Minibinder variants against a DUF4160 domain-containing protein from Bacteroidota

Target sequence, possibly a single domain of the protein: MPTLKIIDSIKVDVYSREHPPPHFHAIYAEYEELIEIETLATYAGSLPRAQRNKVIEWAKTRQYFLMGNFNRLNPGL

Starting binder, 74 residues: MSEEELKKLSPKEQAKEIILDMIDDMVDESDKIGKKLEAKAKKLGSKELLNAIRKIFMKLGFILTDMAEEVLSQ

This is the structural model for those sequences.
Amino acid sequence: MPTLKIIDSIKVDVYSREHPPPHFHAIYAEYEELIEIETLATYAGSLPRAQRNKVIEWAKTRQYFLMGNFNRLNPGL
Amino acid sequence: MSEEELKKLSPKEQAKEIILDMIDDMVDESDKIGKKLEAKAKKLGSKELLNAIRKIFMKLGFILTDMAEEVLSQ
């Protein structure tokens, strides 16, 4: 699995063979949220509020990085 | 990483953490620059320039990922 970051036990993953819109997965214990990279809005699932806040704070200064990795792993989209 | 946490690592792992922190700083700064350039392109009304900026900074993003992966493989 292409884990890009671990934030206090939260895994931030970007996968190949994904569909648009570009998104990443944030995984914490039994929770998983798919977050759209351009808007940082919830695409699917949910995290507890504290963990979501940590993920969003990290992601808001790394949107090009996340998008670059999504496009690298999902070419032709 | 804190200085106390860093001291608990082997010298090799300390060097890797320092370099990874530098790469992370580069990611953060490139995002700021890209967003500032996007704002300028939008103000100029240039869709072509906006698209070029987005492409350039997305490519930089996966280059920085490659650099970090190289460090982690050492």
């Amino acid at each position: 699995m292409p884990t890009l970051k671990i934030i206090d036990s939260i895994k931030v993953d970007v996968y190949s063979r994904e569909h648009p819109p570009p998104h990443f997965h944030a995984i914490y214990a039994e929770y998983e949220e798919l977050i759209e990279i351009e808007t940082l809005a919830t695409y699917a699932g949910s995290l507890p509020r504290a963990q979501r806040n940590k993920v969003i704070e990290w992601a808001k200064t790394r949107q090009y990085f996340l998008m670059g990795n999504f496009n690298r792993l999902n070419p032709g989209l | 990483m804190s200085e106390e946490e860093l001291k608990k690592l082997s010298p090799k792992e300390q060097a890797k953490e320092i370099i990874l922190d530098m790469i992370d700083d580069m990611v953060d700064e490139s995002d700021k620059i890209g967003k500032k350039l996007e704002a300028k392109a939008k103000k100029l009304g240039s869709k072509e320039l906006l698209n070029a900026i987005r492409k350039i900074f997305m490519k930089l993003g996966f280059i920085l990922t490659d650099m970090a992966e190289e460090v982690l493989s050492q």

The site lay mainly on a helical stretch of the target, from W58 to R72, and the binder met it with its second and third helices. Binder helix 2 laid mostly charged side chains along target residues K60 to F65. Helix 3 set hydrophobic side chains against target Y64, M67, G68 and R72, and made polar contacts with target N69 and R72.

All structures and outcomes here were computed by structure prediction, and none was measured in an experiment. Each step made one or more mutations in the running best binder and was compared with it.

Step 1 combined K35L, E38L and E69Y. On binder helix 2, K35 had hydrogen bonded to target Q63 and the backbone of K60, while E38 had lain against target Y64 and hydrogen bonded to it. E69, on helix 3, had only grazed target R72. The variant was predicted to bind worse and could not be placed reliably on the target. Leucine side chains cannot form hydrogen bonds, which may explain the loss, although the three mutations were not tested separately.

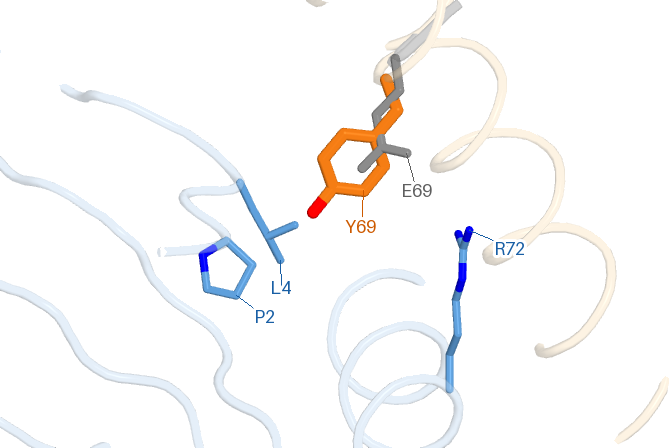
E69Y near target P2, L4 and R72, with the variant laid onto the earlier design's pose, the old side chain in gray, the new one in orange and target residues in blue. The close-ups each come from a single predicted structure, whose polar contacts are dashed; the text follows the consensus of the predictions, so the two can differ.

Step 2 made M58L in helix 3, where the methionine had rested on target M67 and G68. Predicted affinity stayed about the same, and the mutation was not kept. Leucine covered the same residues and also reached target Y64, while binder D28 gained a salt bridge to target R62. Either hydrophobic side chain seemed adequate for this patch.

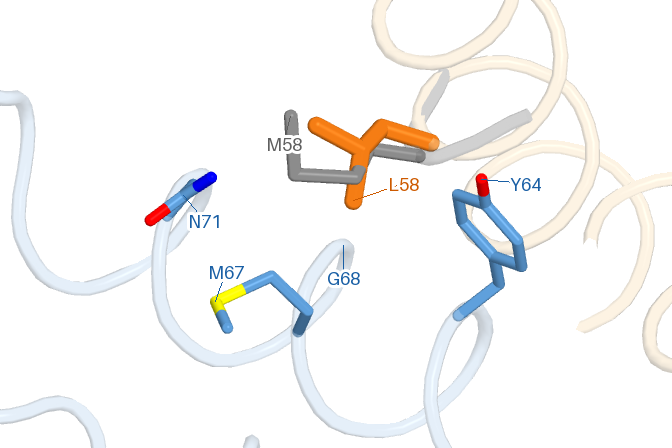
M58L with target Y64, M67, G68 and N71.

Step 3 lengthened an acid in helix 2 with D31E. The aspartate had sat against target T61 and R62 and hydrogen bonded to the backbone of Q63 and Y64. The variant scored level with the running best, which stayed in place. Glutamate bonded to the target backbone from R62 through F65 and added packing on Y64, and binder D21 and D24 formed salt bridges with target K5. These extra contacts brought no clear benefit, perhaps because the shorter acid already supplied the ones that mattered.

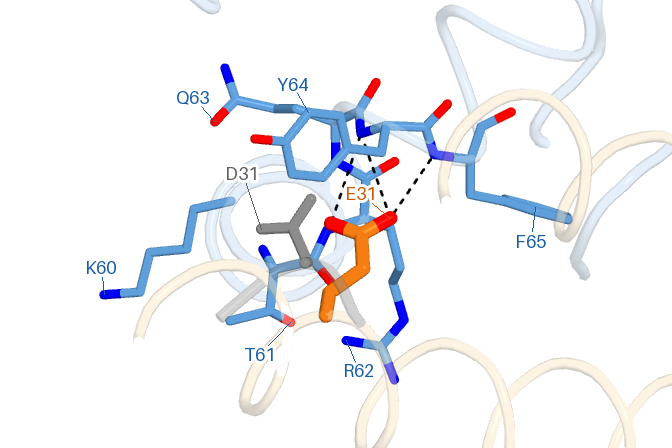
D31E beside target residues K60 to F65.

In step 4, F57D replaced a helix 3 phenylalanine that had leaned on target Y64. The modelled interaction got weaker, and no dependable arrangement of the complex emerged. The likely cause was the loss of an aromatic partner for the tyrosine, together with the cost of putting a charge where water would have limited access.

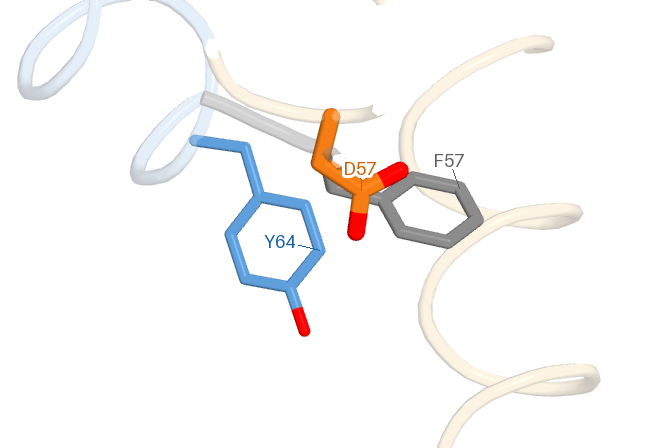
F57D next to target Y64.

Step 5 tried D66H, at a helix 3 aspartate that had formed a salt bridge with target R72. Predicted binding was essentially unchanged, so the aspartate stayed. Histidine made no consistent contact with the target, while binder D28 picked up a salt bridge to target R62. Either the original charge pair contributed little or the new one offset its loss.

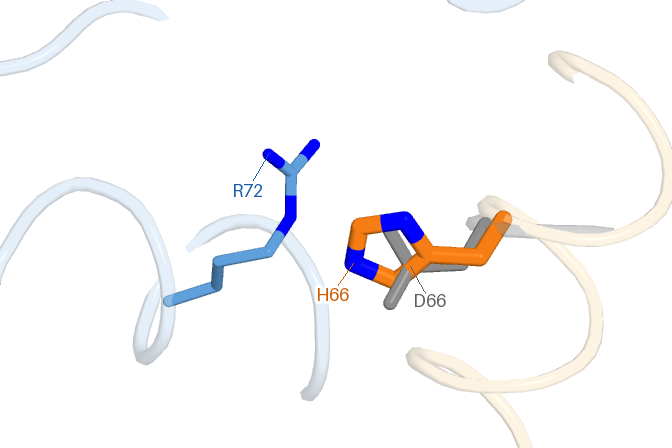
D66H next to target R72.

Step 6 put D24Y, V27A and E38Y into helix 2. D24 had paired with target R62, V27 had packed against target R62 and F65, and E38 had hydrogen bonded to and rested on target Y64. The set was predicted to weaken binding, and the binder's position became uncertain. Removing two acids and shrinking a hydrophobic contact could each have hurt, so no single mutation can be blamed.

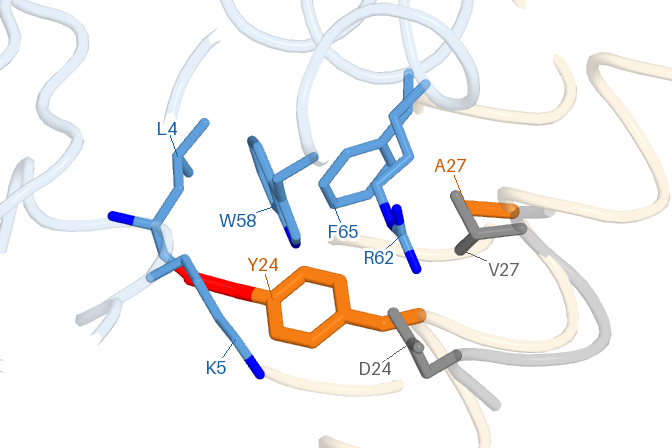
D24Y and V27A with target L4, K5, W58, R62 and F65.

Step 7 made D66N, exchanging the binder acid that paired with target R72 for a neutral amide of similar size. The variant scored about the same as the running best and was set aside. Like histidine, asparagine had no lasting target contact, and binder D28 again paired with target R62. Both results suggested that the charge at binder position 66 was dispensable.

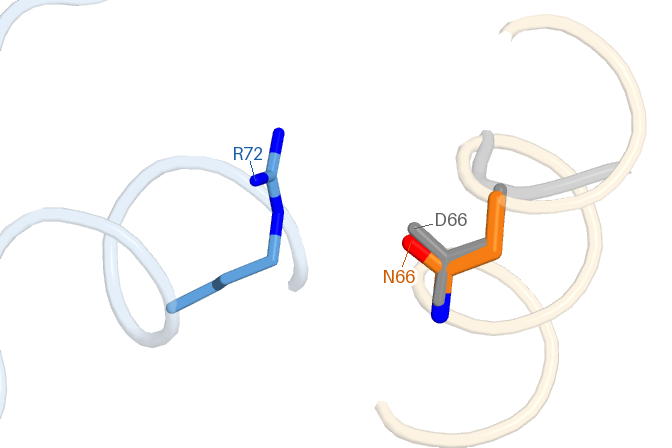
D66N next to target R72.

Step 8 applied the same exchange in helix 2 with D31N. This aspartate had touched target T61 and R62 and bonded to the backbone of Q63 and Y64. Predicted affinity decreased, and the model did not settle on a trustworthy complex. Backbone NH groups near the start of a helix often favor a negative charge, and the starting design may have depended on such an anchor.

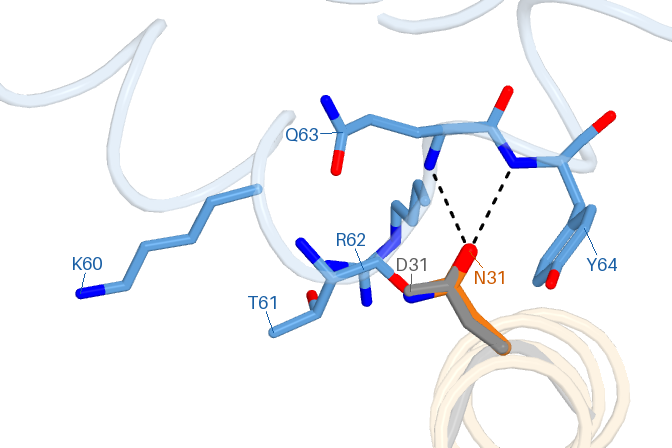
D31N beside target residues K60 to Y64.

Step 9 made D28E in helix 2, where the aspartate had hydrogen bonded to target T61. The variant was predicted to bind far better and became the running best. Glutamate kept that bond, and it also lay along target R62 and formed a salt bridge with it. Binder R54 and M58 gained packing on target Y64. The extra methylene probably let the acid reach the arginine more comfortably. Aspartate had made this salt bridge in some earlier variants without an overall gain, so packing and geometry may have mattered as much as charge.

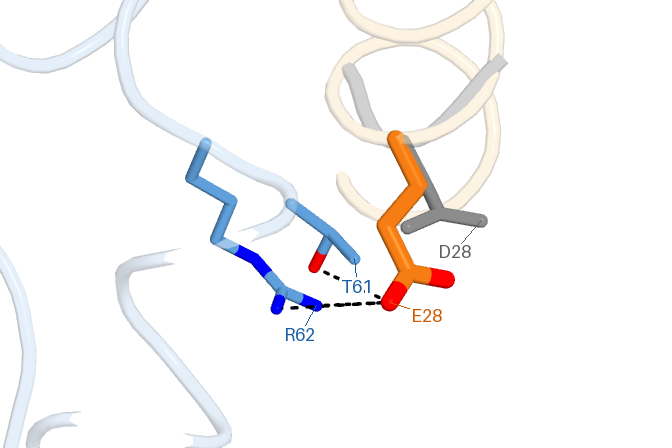
D28E with target T61 and R62.

Step 10 repeated D31N, now with E28 in the binder. D31 had still contacted target T61 and R62 and the backbone of Q63 and Y64. The variant scored below the running best. This time the complex was well defined, with asparagine bonding to the target backbone at T61, Q63 and Y64. However, binder K35 lost packing on target Q63, and binder R54 and M58 lost theirs on target Y64. A neutral amide may have anchored this segment less firmly than the acid did.

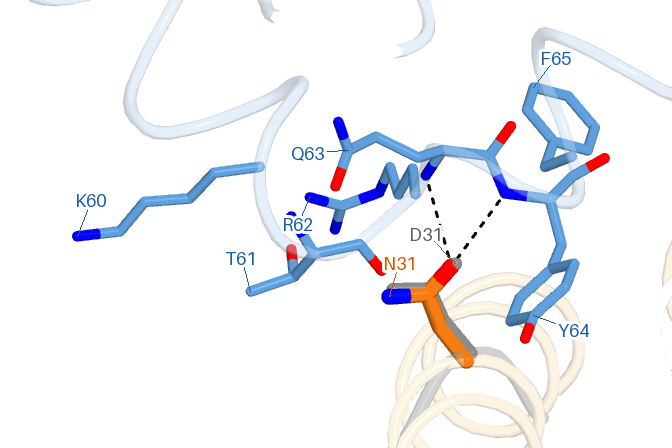
D31N beside target residues K60 to F65.

Step 11 shrank a helix 3 side chain with F62V. In the running best, the phenylalanine had lain against target R72. The modelled interaction got stronger, and V62 was carried forward with E28. Valine touched both G68 and R72 of the target. Binder D31 and G34 gained contacts with target Y64 as binder R54 and M58 lost theirs, and E28 lost its hydrogen bond to target T61. A compact side chain may have let the helix sit more closely over the target's glycine.

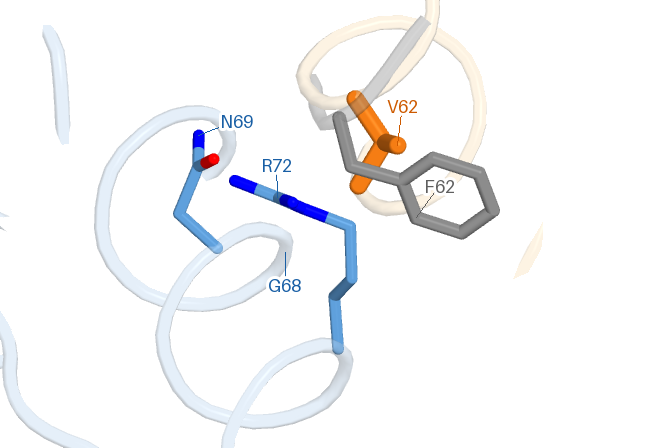
F62V with target G68, N69 and R72.

Step 12 combined V27R and E38V in helix 2 with I53L in helix 3. V27 had touched target R62 and F65, E38 had bonded to and packed against target Y64, and I53 had just brushed that tyrosine. Predicted affinity held steady, and none of the three was kept. Arginine retained contact with target F65, V38 scarcely reached target Y64, and L53 had no regular partner. Binder D24 gained contacts with target K5 and W58, which may have offset the losses around the tyrosine.

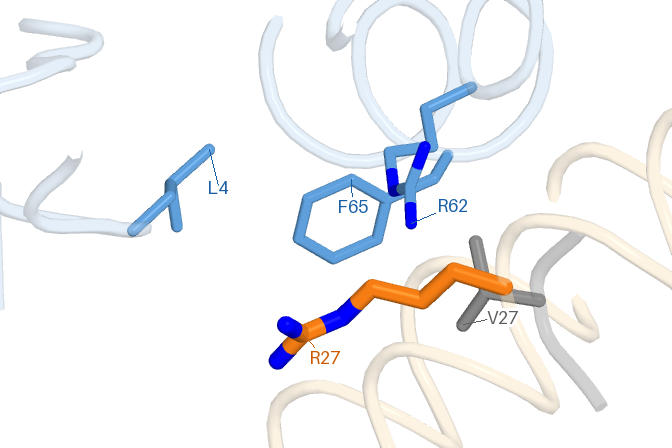
V27R with target L4, R62 and F65.

Step 13 made L72R near the end of binder helix 3, where the leucine had made no persistent target contact. There was no appreciable change in predicted binding, and the running best stood. The arginine only skimmed target L4, apparently too lightly to matter.

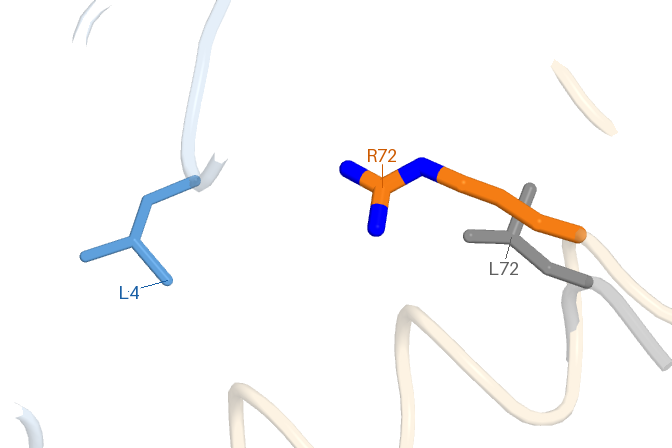
Binder mutation L72R near target L4.

Step 14 brought together D31E, G34R and K55Q. D31 had packed against target T61, R62 and Y64 and bonded to the backbone of Q63 and Y64. The backbone of nearby G34 had hydrogen bonded to target Y64, while K55 on helix 3 had no stable contact. The variant was predicted to bind far worse. E31 bonded to the target backbone at Y64 and F65, and R34 pressed on Y64, but binder K35 and E38 lost their hydrogen bonds to the target. Since D31E alone had been tolerated in the starting design, crowding by the arginine was a plausible cause, though it was not isolated.

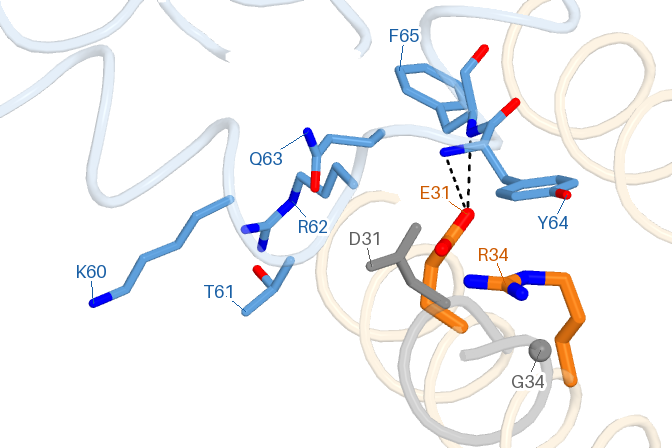
D31E and G34R beside target residues K60 to F65.

Step 15 changed three helix 3 residues with L64F, A68I and L72R. None of the old side chains had been in sustained contact with the target. Predicted affinity increased, and all three joined the running best. Binder F64 and I68 both packed against target F65, and binder R72 hydrogen bonded to the backbone of target T3. Binder D24 added a salt bridge to target K5 and a hydrogen bond to target W58. L72R alone had made no difference, so covering the target's phenylalanine with larger hydrophobic groups was the likelier source of the gain, although the arginine may have helped in combination.

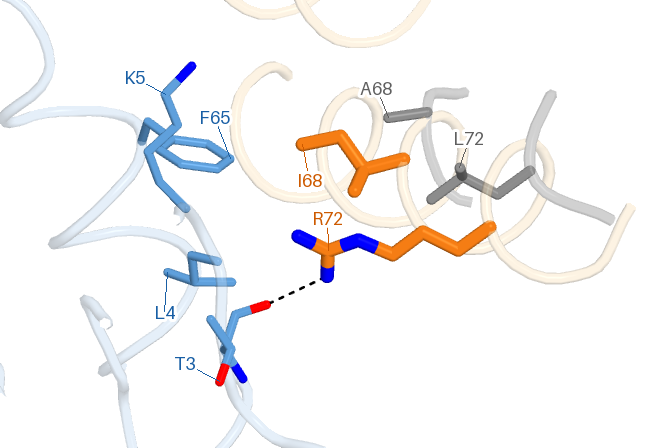
L72R and A68I with target T3, L4, K5 and F65.

Step 16 tried D31N on this new running best, in which D31 had packed against target T61, R62 and Y64 and bonded to the backbone of Q63 and Y64. The two designs scored about equally, and the aspartate was retained. Asparagine made the same contacts as in step 10, while binder K35 traded its hydrogen bonds for packing on target Y64. The broader helix 3 interface may have reduced reliance on the acid, but the asparagine's own contacts did not explain the different outcome.

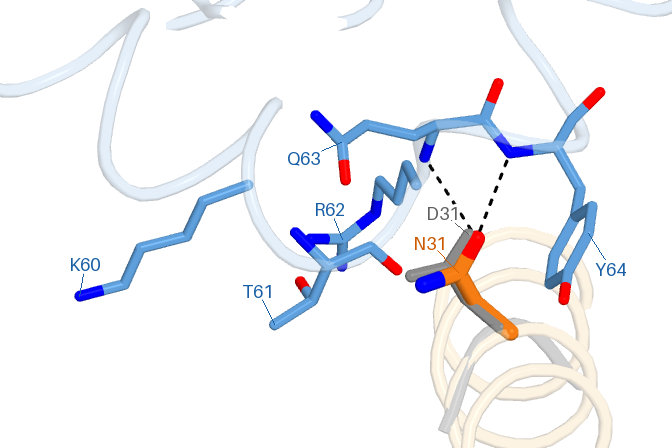
D31N with target K60, T61, R62, Q63 and Y64.

Step 17 made N51K at a helix 3 position that had no regular contact with the target. The modelled interaction was about as strong as before, and the mutation was dropped. Lysine found no partner either, as expected for a position away from the interface.

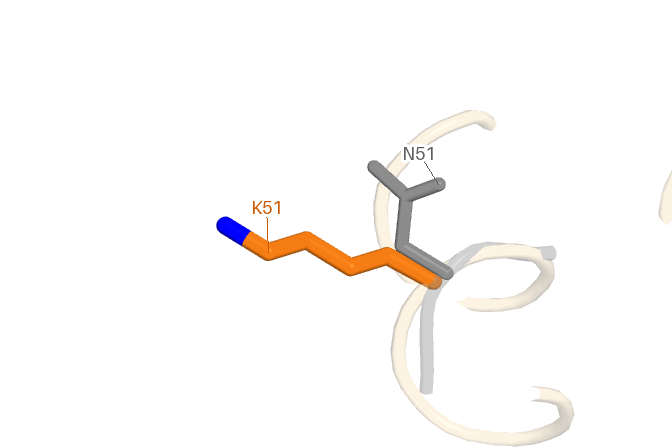
N51K, with no target residue close enough to be drawn.

Step 18 made R54M in helix 3, where the arginine had lightly touched target Y64. Predicted affinity hardly moved, leaving the running best unchanged. Methionine settled against the tyrosine, and a few contacts appeared elsewhere, including a bond from the backbone of binder G61 to target N69. Binder D31, G34 and E38 each lost a contact with target Y64, so the gains and losses may have cancelled.

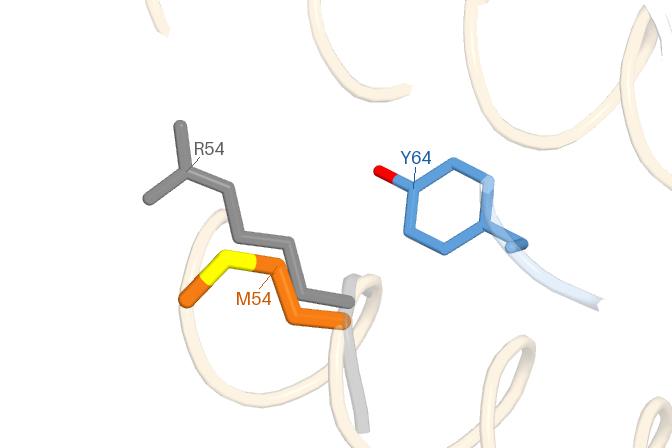
R54M next to target Y64.

Step 19 combined D24S, D31P and F57I. D24 had formed salt bridges with target K5 and R62 and a hydrogen bond to W58. D31 had held the target segment from T61 to Y64, and F57 had rested on target Y64. The variant scored far below the running best, and its placement on the target was unreliable. Serine lacks the charge, proline tends to distort a helix, and isoleucine offers no aromatic face, so any of the three could have contributed.

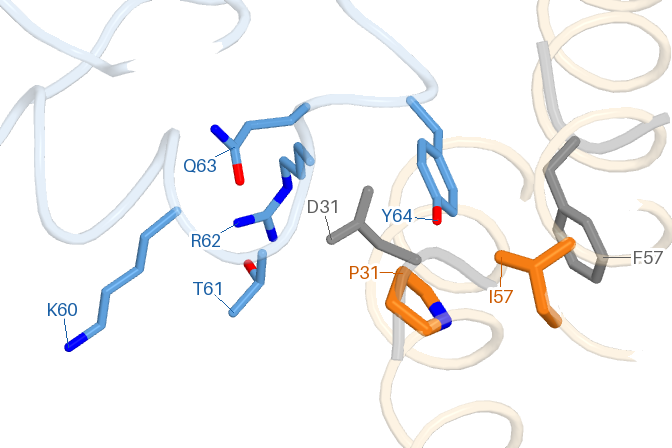
D31P and F57I beside target residues K60 to Y64.

The best design overall came from step 15. It carried D28E, F62V, L64F, A68I and L72R, had a confidently modelled interface, and was predicted to bind far better than the start.

Its sequence: MSEEELKKLSPKEQAKEIILDMIDDMVEESDKIGKKLEAKAKKLGSKELLNAIRKIFMKLGVIFTDMIEEVRSQ

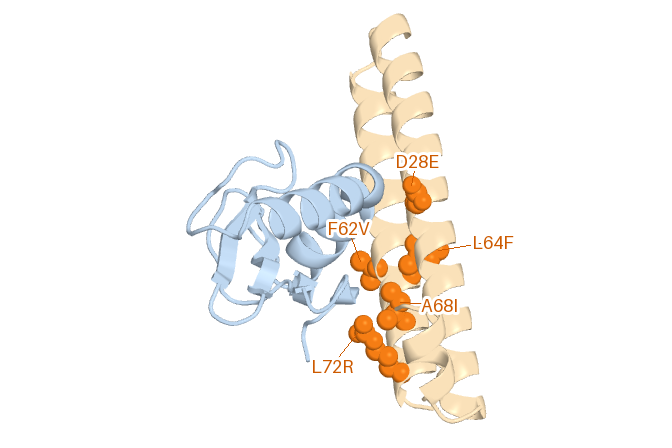
The whole final complex, with the target in pale blue, the binder in pale orange and the side chains that differ from the start as orange spheres.

On binder helix 2, the predictions favored a row of acids: D24 reaching target K5, W58 and R62, glutamate at position 28 lying along target R62, and an acid at position 31 against the target backbone at Q63 and Y64. Asparagine at 31 was tolerated only in the best design. Binder V27 supplied packing on target R62 and F65, while G34, K35 and E38 supplied hydrogen bonds around target K60, Q63 and Y64, although V27 and E38 could be replaced in one combination.

On helix 3, the predictions favored hydrophobic side chains sized to the surface: phenylalanine at 57 for target Y64, methionine or leucine at 58 for target M67 and G68, and a compact valine at 62 over target G68. Binder T65 added a hydrogen bond to target N69. Larger hydrophobic residues at binder positions 64 and 68, covering target F65, were favored as a set with arginine at 72, whereas the mutations tried at 51, 54 and 66 made little difference. The predictions argued against an acid at 57. From combined mutations only, they also argued against stripping polar side chains from helix 2, placing a bulky residue at 34, or putting proline at 31.